The target is EIIABC-Fru from Eubacteriales.

Target sequence: MKIREVIDENTVNLELEANDRDSVIRELAKMLNHNGLIQDLECFIQSVLEREKICSTYSTSELAVPHGISPSVRKAGLCFGRLTSAIDWDGDQETPVRYVFLIAIPQAEDEAVINRHLEMISSIAVSALQEDNLEKWGKVKDAEEFLATLETADGRG

Starting minibinder: MSIREQALELLRRLDAGESVDSVYEKMDPRIRKIYDNERKRMGGRLSSPEQRKKFMKVFLKLLI

Here is the predicted structure of the unmutated complex.
């Protein structure tokens, strides 16, 4: 599955303004909802917030990958936000975040389906760990430039 | 134990200082299969021990 099948210009926000983790999650969840991926917005948001309580999705390099598996997700989707100012993701002054991938995963009972969704979405997060991508994300001017950074040398994009 | 519960346990070991190699050896086949596929996609881009640890942490967090 190509990256553009789960994220497009409508779910990229390069001027996101939010003051804390929960506000970031809510704003990005609204974008997925407006793009038609979410059935019950508050139910989905709560699933992401509950997942975050298990262990922080903060990654080094100012990145966080909040996600939720929920029956309120119609199909797997990805939303990206670049914050205008870094926020303190965990409220501990040690988790600055400027780049956020919010990942929506449909509830499924079939383990093979679940694993396919996780494989696809994890490859996106893995691409995000490349140092030159993080530098580029601070400089992209629009959603198309951002989306181009997600396409790999192995793909035709 | 579910994939989620196992991923959480593996992450706790990694955060407690257990090596990437040791945590990898403890992965059950379901988790290891997914991990091997994603590790293969990264190829040589994970050139340092620190990059490999970051990769494993993000991978495990996404399974939780």
């Amino acid at each position: 599955m190509k990256i553009r099948e789960v994220i497009d210009e409508n779910t990229v926000n390069l001027e996101l303004e939010a003051n804390d983790r929960d506000s970031v999650i809510r704003e990005l969840a609204k974008m997925l909802n407006h793009n038609g991926l979410i059935q019950d917005l508050e139910c989905f948001i709560q699933s992401v917030l509950e997942r975050e309580k298990i262990c922080s999705t903060y990654s080094t390099s100012e990145l966080a990958v909040p996600h939720g598996i929920s029956p309120s997700v119609r199909k797997a989707g990805l939303c990206f936000g670049r914050l205008t100012s870094a926020i303190d993701w965990d409220g501990d002054q040690e988790t600055p975040v400027r780049y956020v991938f919010l990942i929506a995963i449909p509830q499924a009972e079939d383990e093979a389906v679940i694993n396919r969704h996780l494989e696809m979405i994890s490859s996106i997060a893995v691409s995000a760990l490349q140092e030159d991508n993080l530098e580029k994300w601070g400089k992209v001017k629009d959603a198309e430039e951002f989306l181009a950074t997600l396409e790999t040398a192995d793909g035709r994009g | 134990m579910s994939i989620r519960e196992q991923a959480l346990e593996l992450l706790r070991r990694l955060d407690a200082g257990e090596s990437v190699d040791s945590v990898y050896e403890k992965m059950d086949p379901r988790i290891r299969k997914i991990y091997d596929n994603e590790r293969k996609r990264m190829g040589g881009r994970l050139s340092s021990p620190e990059q490999r640890k970051k990769f494993m942490k993000v991978f495990l967090k996404l399974l939780i």

All structures and binding outcomes described here are computational predictions, not measurements.

## Trial 1: four mutations in helix 1 and the C-terminus

L11Q + K61R + L63I + I64K was predicted to be strongly deleterious. The mutant could not be placed reliably on the target, so there were no new contacts to inspect, and the starting design remained the parent.

The old contacts showed what had been disturbed. In helix 4, the binder's K61 hydrogen bonded through its side chain to the backbone of target S56 and Y58, and through its own backbone to target R51 and H67. Binder L63 rested on target L118, binder I64 lay against target R51 and I54, and binder L11, in helix 1, only grazed target C55. Arginine keeps lysine's charge, but its broad, flat end may not fit a site suited to a compact amino group. I64K also put a positive charge beside a target arginine. Either could have hurt, but the mutations were not tested separately.

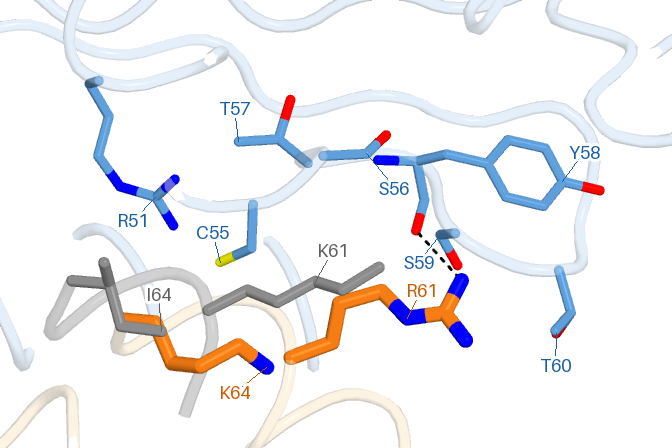
K61R and I64K near target R51 and the C55 to T60 loop, with old side chains in gray, new ones in orange and target residues in blue. Each close-up shows one of several predicted models, with close polar atoms joined by dashes; only those that persist from model to model count as bonds in the text.

## Trial 2: helix 3 and position 63

With R30Q + I34L + E38A + L63F, the design was predicted to bind better, and it became the parent. In helix 3, binder I34 had only brushed target N115, whereas L34 settled against target L118 and E119. Binder F63 kept the old leucine's contact with target L118 and extended it to I121. E38A removed an acidic side chain that had lain against target E119 and S122, leaving an alanine in light contact with S122 and V126. Binder Q30 stayed peripheral, as R30 had been.

Elsewhere, binder R41 gained packing against target V126, binder M42 against target Q130, and binder L62 against target A125. A plausible reading is that the target helix was better covered by nonpolar groups and that a repulsion between glutamates was gone, although no single mutation could be credited.

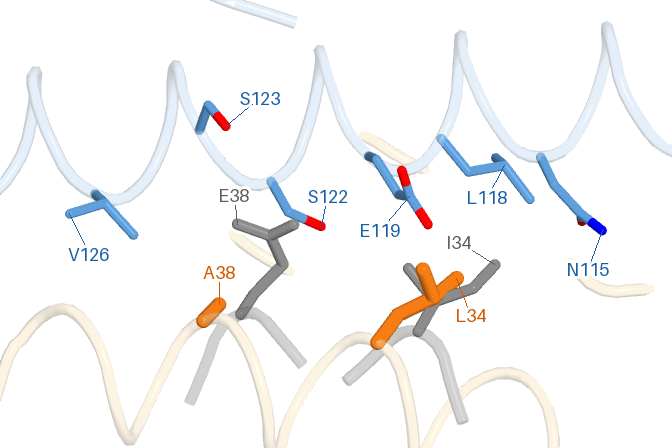
E38A and I34L beside target N115, L118, E119, S122, S123 and V126.

## Trial 3: positions 11, 38, 41 and 61

L11F + A38Q + R41I + K61E was predicted to bind far worse, gave no dependable pose and was discarded. In the parent, binder R41 hydrogen bonded to target S123 and lay across S123 and V126. Isoleucine could not supply that hydrogen bond. K61E reversed the charge facing the target's S56 and Y58 backbone, and glutamate cannot donate hydrogen bonds to carbonyl oxygens as lysine can. The other two mutations added bulk where the parent made only light contact. Any of these could have contributed.

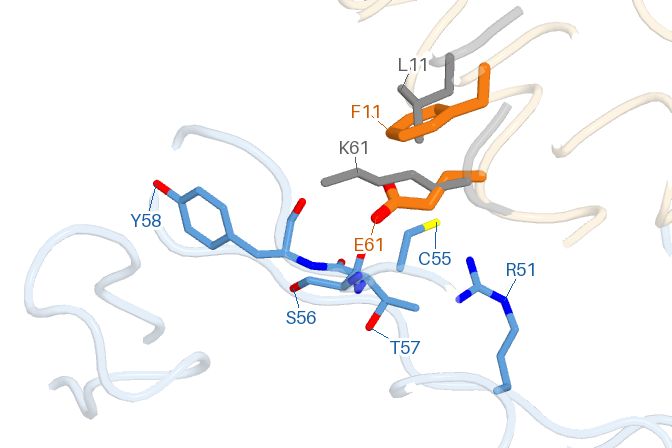
K61E and L11F near target R51, C55, S56, T57 and Y58.

## Trial 4: positions 8, 55 and 61

The prediction for L8A + F55Y + K61A was strongly deleterious, and the parent was kept. The binder still docked, but in a shifted position. Binder A61 retained the backbone hydrogen bond to target R51 and lost those to S56, Y58 and H67. In helix 1, A8 no longer held the contact that L8 had made with target I54. In helix 4, F55 had covered target A125 and L129, while Y55 sat against V126 and L129.

The shift brought new contacts, including a hydrogen bond from binder N37 to target E119, but binder L34, R41 and M42 all lost packing. Removing the lysine may have released an anchor that set the pose, though the accompanying mutations left that unproven.

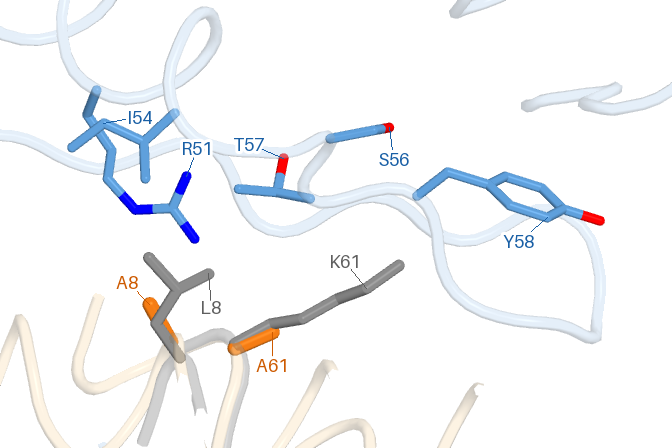
K61A and L8A near target R51, I54, S56, T57 and Y58.

## Trial 5: position 62

L62K alone was predicted to make binding far worse, and it was not carried forward. Binder L62, in helix 4, had occupied a hydrophobic patch formed by target V65, I121 and A125. With lysine there, no credible complex emerged. The likely reason is that burying a charged amino group among nonpolar side chains strips away its water and offers nothing in return. Because this was a single mutation, the loss could be assigned to position 62.

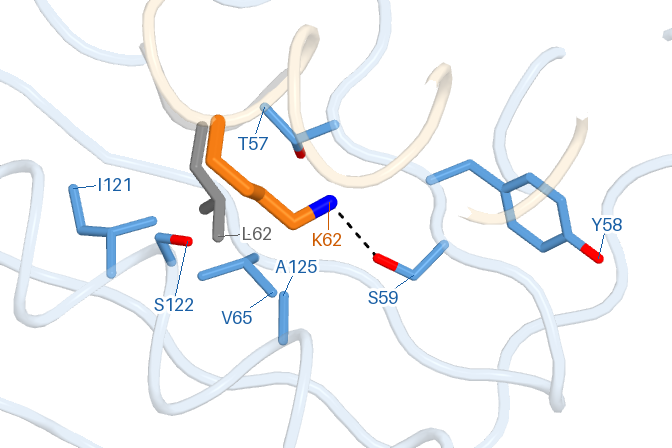
L62K beside target V65, I121 and A125, with T57 to S59 nearby.

## Trial 6: positions 4, 41, 45 and 64

R4E + R41A + R45Q + I64M was predicted to be deleterious, so the parent stood. Binder A41 still touched target V126 but lost the arginine's hydrogen bond and packing with S123. In the loop after helix 3, binder Q45 hydrogen bonded to target Q130, which R45 had simply leaned on. Binder M64 kept the isoleucine's contacts with target R51, I54 and C55 and added a backbone hydrogen bond to R51. Binder position 4 remained marginal, with its light contact moving from target I54 to I69.

The new hydrogen bonds did not rescue the set. R41A was the most visible loss, but removing three arginines and adding a glutamate also made the binder more negative, which may not suit this acidic target.

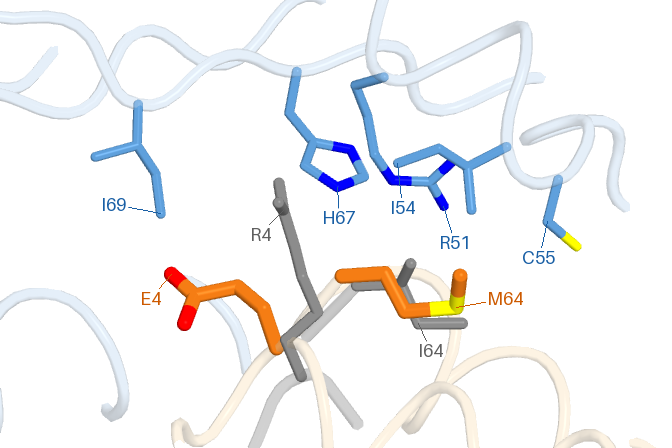
I64M and R4E near target R51, I54, C55, H67 and I69.

## Trial 7: position 62 again

L62M was predicted to be beneficial and joined the parent. Binder M62 kept the contacts with target V65, I121 and A125 and also reached I124. Binder I3, in helix 1, picked up a contact with target L118.

Methionine is nonpolar like leucine, but its unbranched, flexible chain reaches farther, so it probably filled the patch more completely. Lysine is long and flexible too, and the contrast with trial 5 suggested that extra reach helped only when the end of the side chain was uncharged.

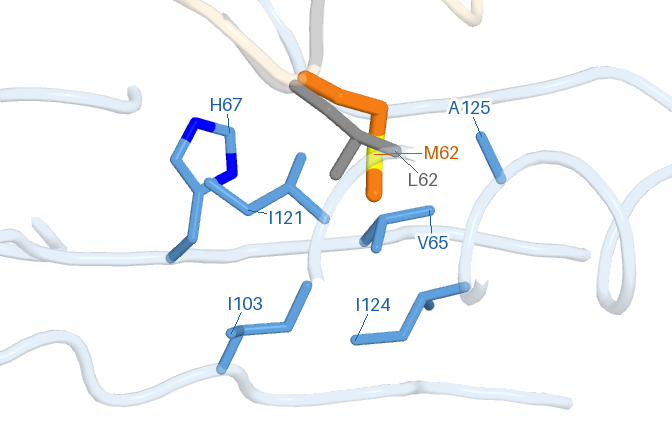
L62M among target V65, H67, I103, I121, I124 and A125.

## Trial 8: position 54

K54R was predicted to be neutral and was not adopted. Binder K54, in helix 4, already hydrogen bonded to target T60 and rested against it. Arginine preserved both interactions and added hydrogen bonds to target S59 and the T60 backbone. Polar groups on a surface give up bonds to water when they pair with each other, which may be why the richer network brought no clear gain.

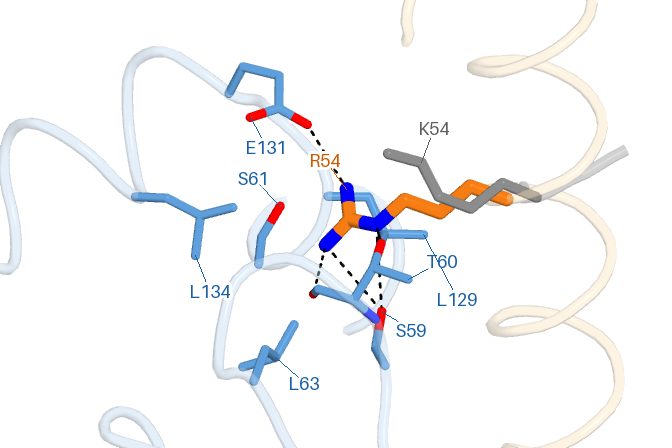
K54R beside target S59, T60, S61, L63 and L129.

## Trial 9: position 18

E18A was predicted to leave binding essentially unchanged, and the parent kept its glutamate. This binder residue sat in a loop away from the interface, and neither side chain made lasting contact with the target. The result was consistent with a position that has little role in recognition.

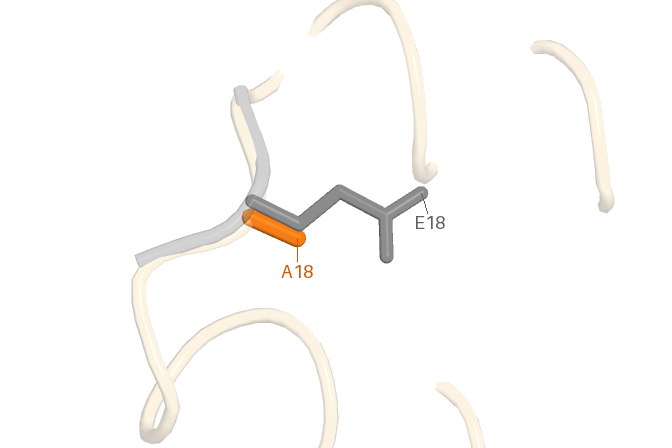
E18A, with no target residue close enough to be drawn.

## Trial 10: positions 37, 45 and 54

N37D + R45Q + K54R was predicted to bind better and became the new parent. Binder R45 had leaned on target Q130 and formed a salt bridge with D132. Q45 gave up the salt bridge, but hydrogen bonded to Q130 and the E131 backbone while lying against both residues. Binder R54 made the same bonds to target S59 and T60 as in trial 8. Binder position 37, in helix 3, had no persistent target contact as either residue. Target S122 also gained a hydrogen bond from the backbone of binder L34 and packing from binder F59.

Since K54R had been neutral alone, the gain probably involved R45Q, N37D or the combination. The shorter glutamine seemed well matched to the target's Q130 and E131 loop, but it had also been part of the unfavorable set in trial 6 and was never tested by itself.

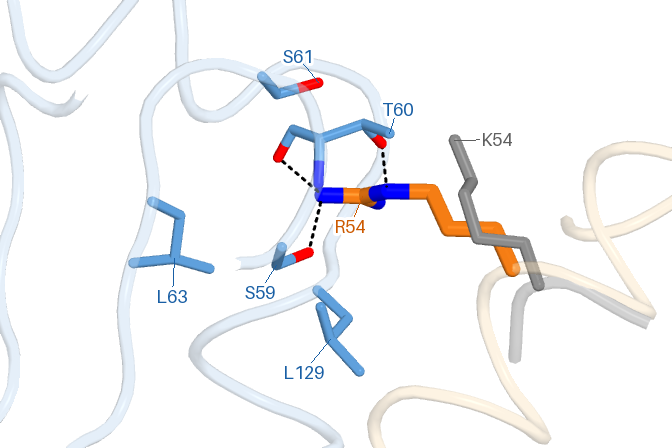
K54R, one of this trial's mutations, near target S59, T60, S61, L63 and L129.

## Trial 11: position 45 and helix 4

Q45D + R54K + F59L + M62R was predicted to be highly deleterious. It yielded no trustworthy pose and was dropped. M62R placed a charge where the binder's methionine had contacted target V65, I121, I124 and A125. This echoed L62K and made it the leading suspect. In addition, Q45D replaced a hydrogen bond donor with an acid next to target E131, and F59L shrank the side chain resting on target S122. R54K only restored a lysine that earlier parents had tolerated.

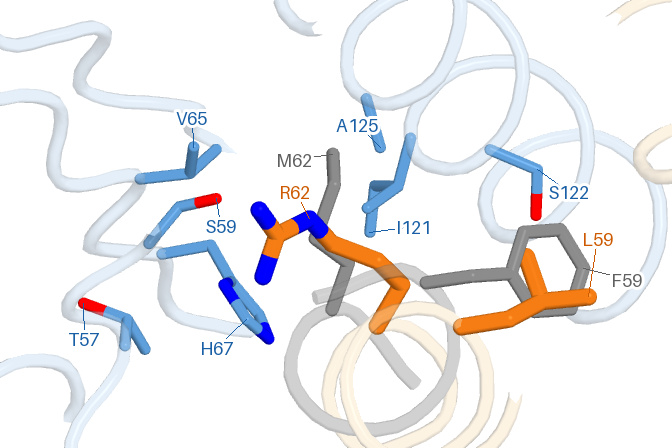
M62R and F59L near target V65, H67, I121, S122 and A125.

## Trial 12: position 46

Despite being a conservative mutation, L46I was predicted to bind worse and was not kept. Binder L46, in the loop before helix 4, hydrogen bonded through its backbone to target E131, whereas I46 made no stable contact. The contacts of binder L34 and F59 with target S122 disappeared too.

Isoleucine has the same backbone groups as leucine, so the effect was presumably indirect. Branching close to the backbone may have changed the loop's preferred shape and turned it away from target E131.

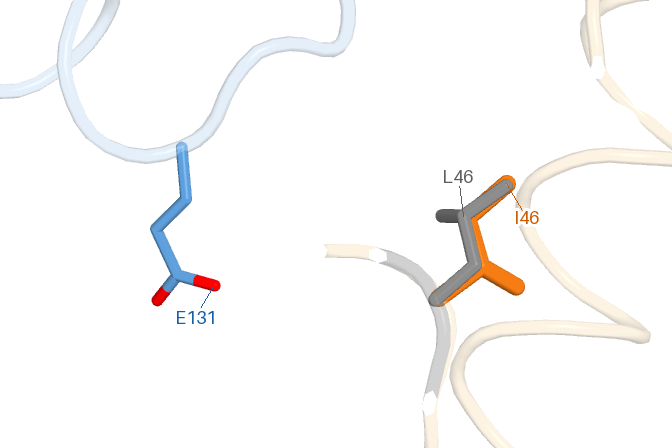
L46I beside target E131.

## Trial 13: positions 34, 46 and 51

For L34F + L46P + Q51L, predicted binding was far worse, and the parent was retained. Binder P46 lost the backbone hydrogen bond to target E131. Binder Q51, in helix 4, had hydrogen bonded to the same glutamate, and the nonpolar L51 merely skimmed it. Binder F34 still covered target L118 and E119 but lacked the backbone bond to S122.

Other contacts went as well, between binder I3 and target L118, binder Q45 and target Q130, and binder R54 and target S59. Stripping hydrogen bond partners from target E131 may have loosened the wider interface, although the larger ring at binder position 34 could also have played a part.

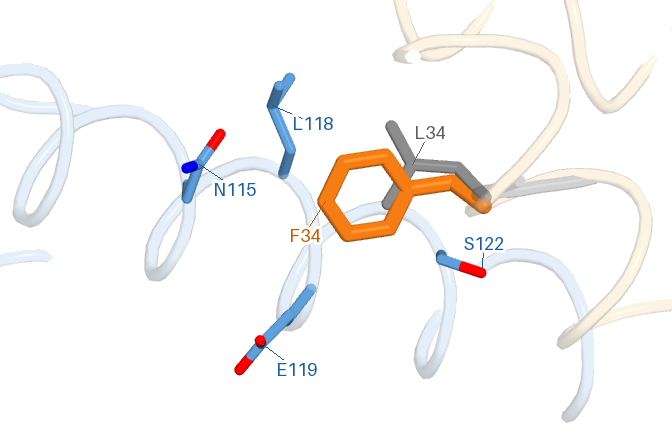
L34F beside target N115, L118, E119 and S122.

## Trial 14: position 46 again

By itself, L46P was predicted to be deleterious, and it was set aside. The binder's backbone hydrogen bond to target E131 was again lost, along with the packing of binder Q45 against target Q130. Proline has no backbone NH to donate and restricts a loop's shape. Since isoleucine had lost the same bond while keeping its NH, the shared explanation was probably that this loop needed a particular geometry.

The predicted penalty was smaller than in trial 13, suggesting that L34F, Q51L or both had done additional harm there.

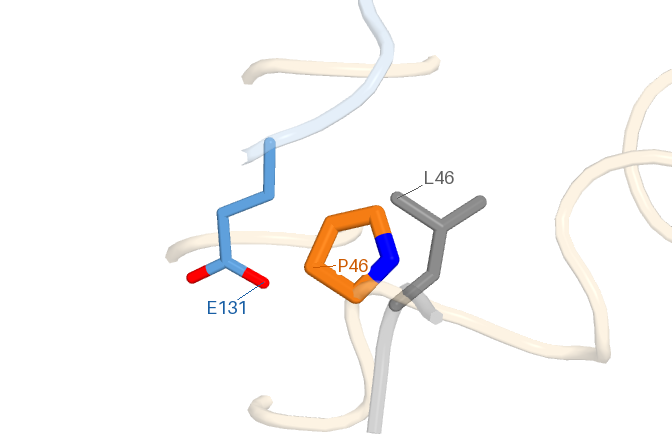
L46P beside target E131.

## Trial 15: position 11

L11V was predicted to improve binding and was carried forward. In the parent, binder L11 lay against target C55, while the smaller valine made only glancing contact. Binder K61 now packed against C55, and binder Q45 lost its packing on target Q130.

Trimming position 11 may have let the lysine sit more snugly against the target loop. That is tentative, since the contacts showed an exchange with no obvious net gain.

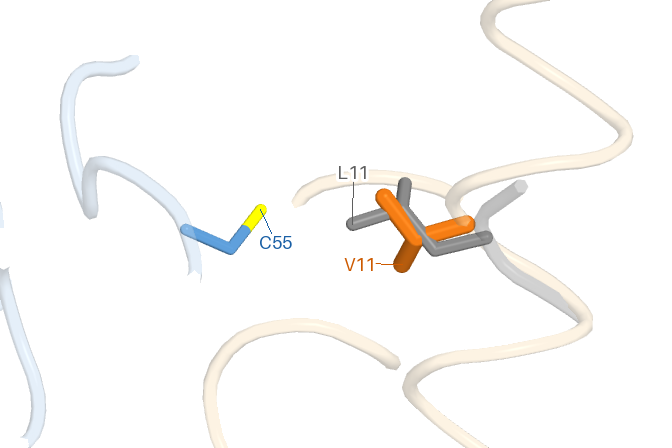
L11V beside target C55.

## Trial 16: positions 45, 51 and 63

Q45Y + Q51R + F63I was predicted to bind worse, leaving the parent unchanged. Binder Y45 stayed against target E131 but lost the glutamine's hydrogen bonds to Q130 and the E131 backbone. Binder R51 formed a salt bridge with target E131 in place of a hydrogen bond, while the backbone of binder L46 let go of that residue. Binder I63 reached only target L118, where phenylalanine had also covered I121 and S122.

Binder R4, M42 and M62 gained contacts, and binder I3 and R41 lost some. The new salt bridge and scattered gains apparently did not make up for the disrupted loop and reduced packing, though the individual effects could not be separated.

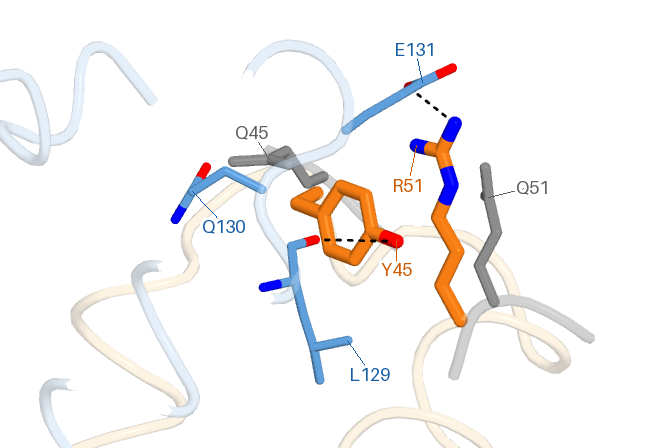
Q45Y and Q51R near target L129, Q130 and E131.

## The resulting design

The best design was the parent produced in trial 15, which carried L11V + R30Q + I34L + N37D + E38A + R45Q + K54R + L62M + L63F. It was predicted to bind far better than the starting design, with a confidently modelled interface.

Final sequence: MSIREQALELVRRLDAGESVDSVYEKMDPQIRKLYDDARKRMGGQLSSPEQRKRFMKVFLKMFI

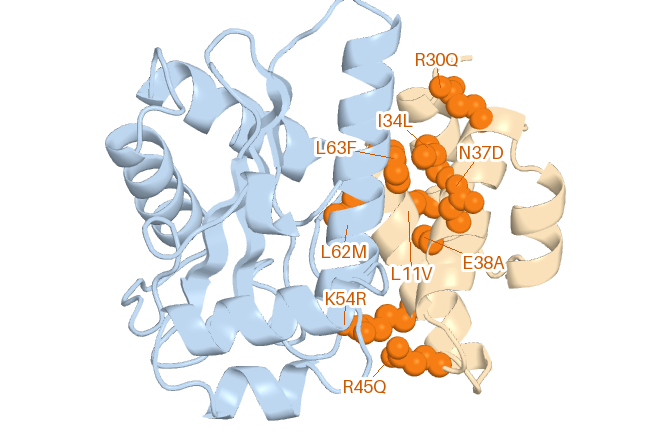
The final complex, with the target in pale blue, the binder in pale orange and side chains that differ from the start as orange spheres.

## What this target wants from a binder

The predictions favored nonpolar coverage of the target surface around V65 and the helix from L118 to L129. Binder position 62 gave the clearest evidence, with methionine preferred to leucine and lysine strongly disfavored. Around it, the best design used L34 and F63 on target L118, F59 on target S122, M42 on target V126, and F55 and V58 on target L129, although these were not tested individually.

Polar contacts flanked that core. Binder K61 bonded to the backbone of target S56 and Y58, and every set that replaced it was predicted to bind far worse. Nearby, the predictions favored valine over leucine at binder position 11, while binder L8 and I64 rested on target I54 and R51, respectively. Binder R41 reached target S123 and D154, and either lysine or arginine at binder position 54 suited target T60. Target Q130 and E131 were best served by binder Q45, Q51 and the backbone of L46.

The predictions argued most directly against a positive charge at binder position 62 and against isoleucine or proline at position 46. With less certainty, they argued against replacing the binder's K61 or R41, shrinking its F63, or giving up its glutamines at 45 and 51. An added hydrogen bond or salt bridge was not enough by itself to improve predicted binding.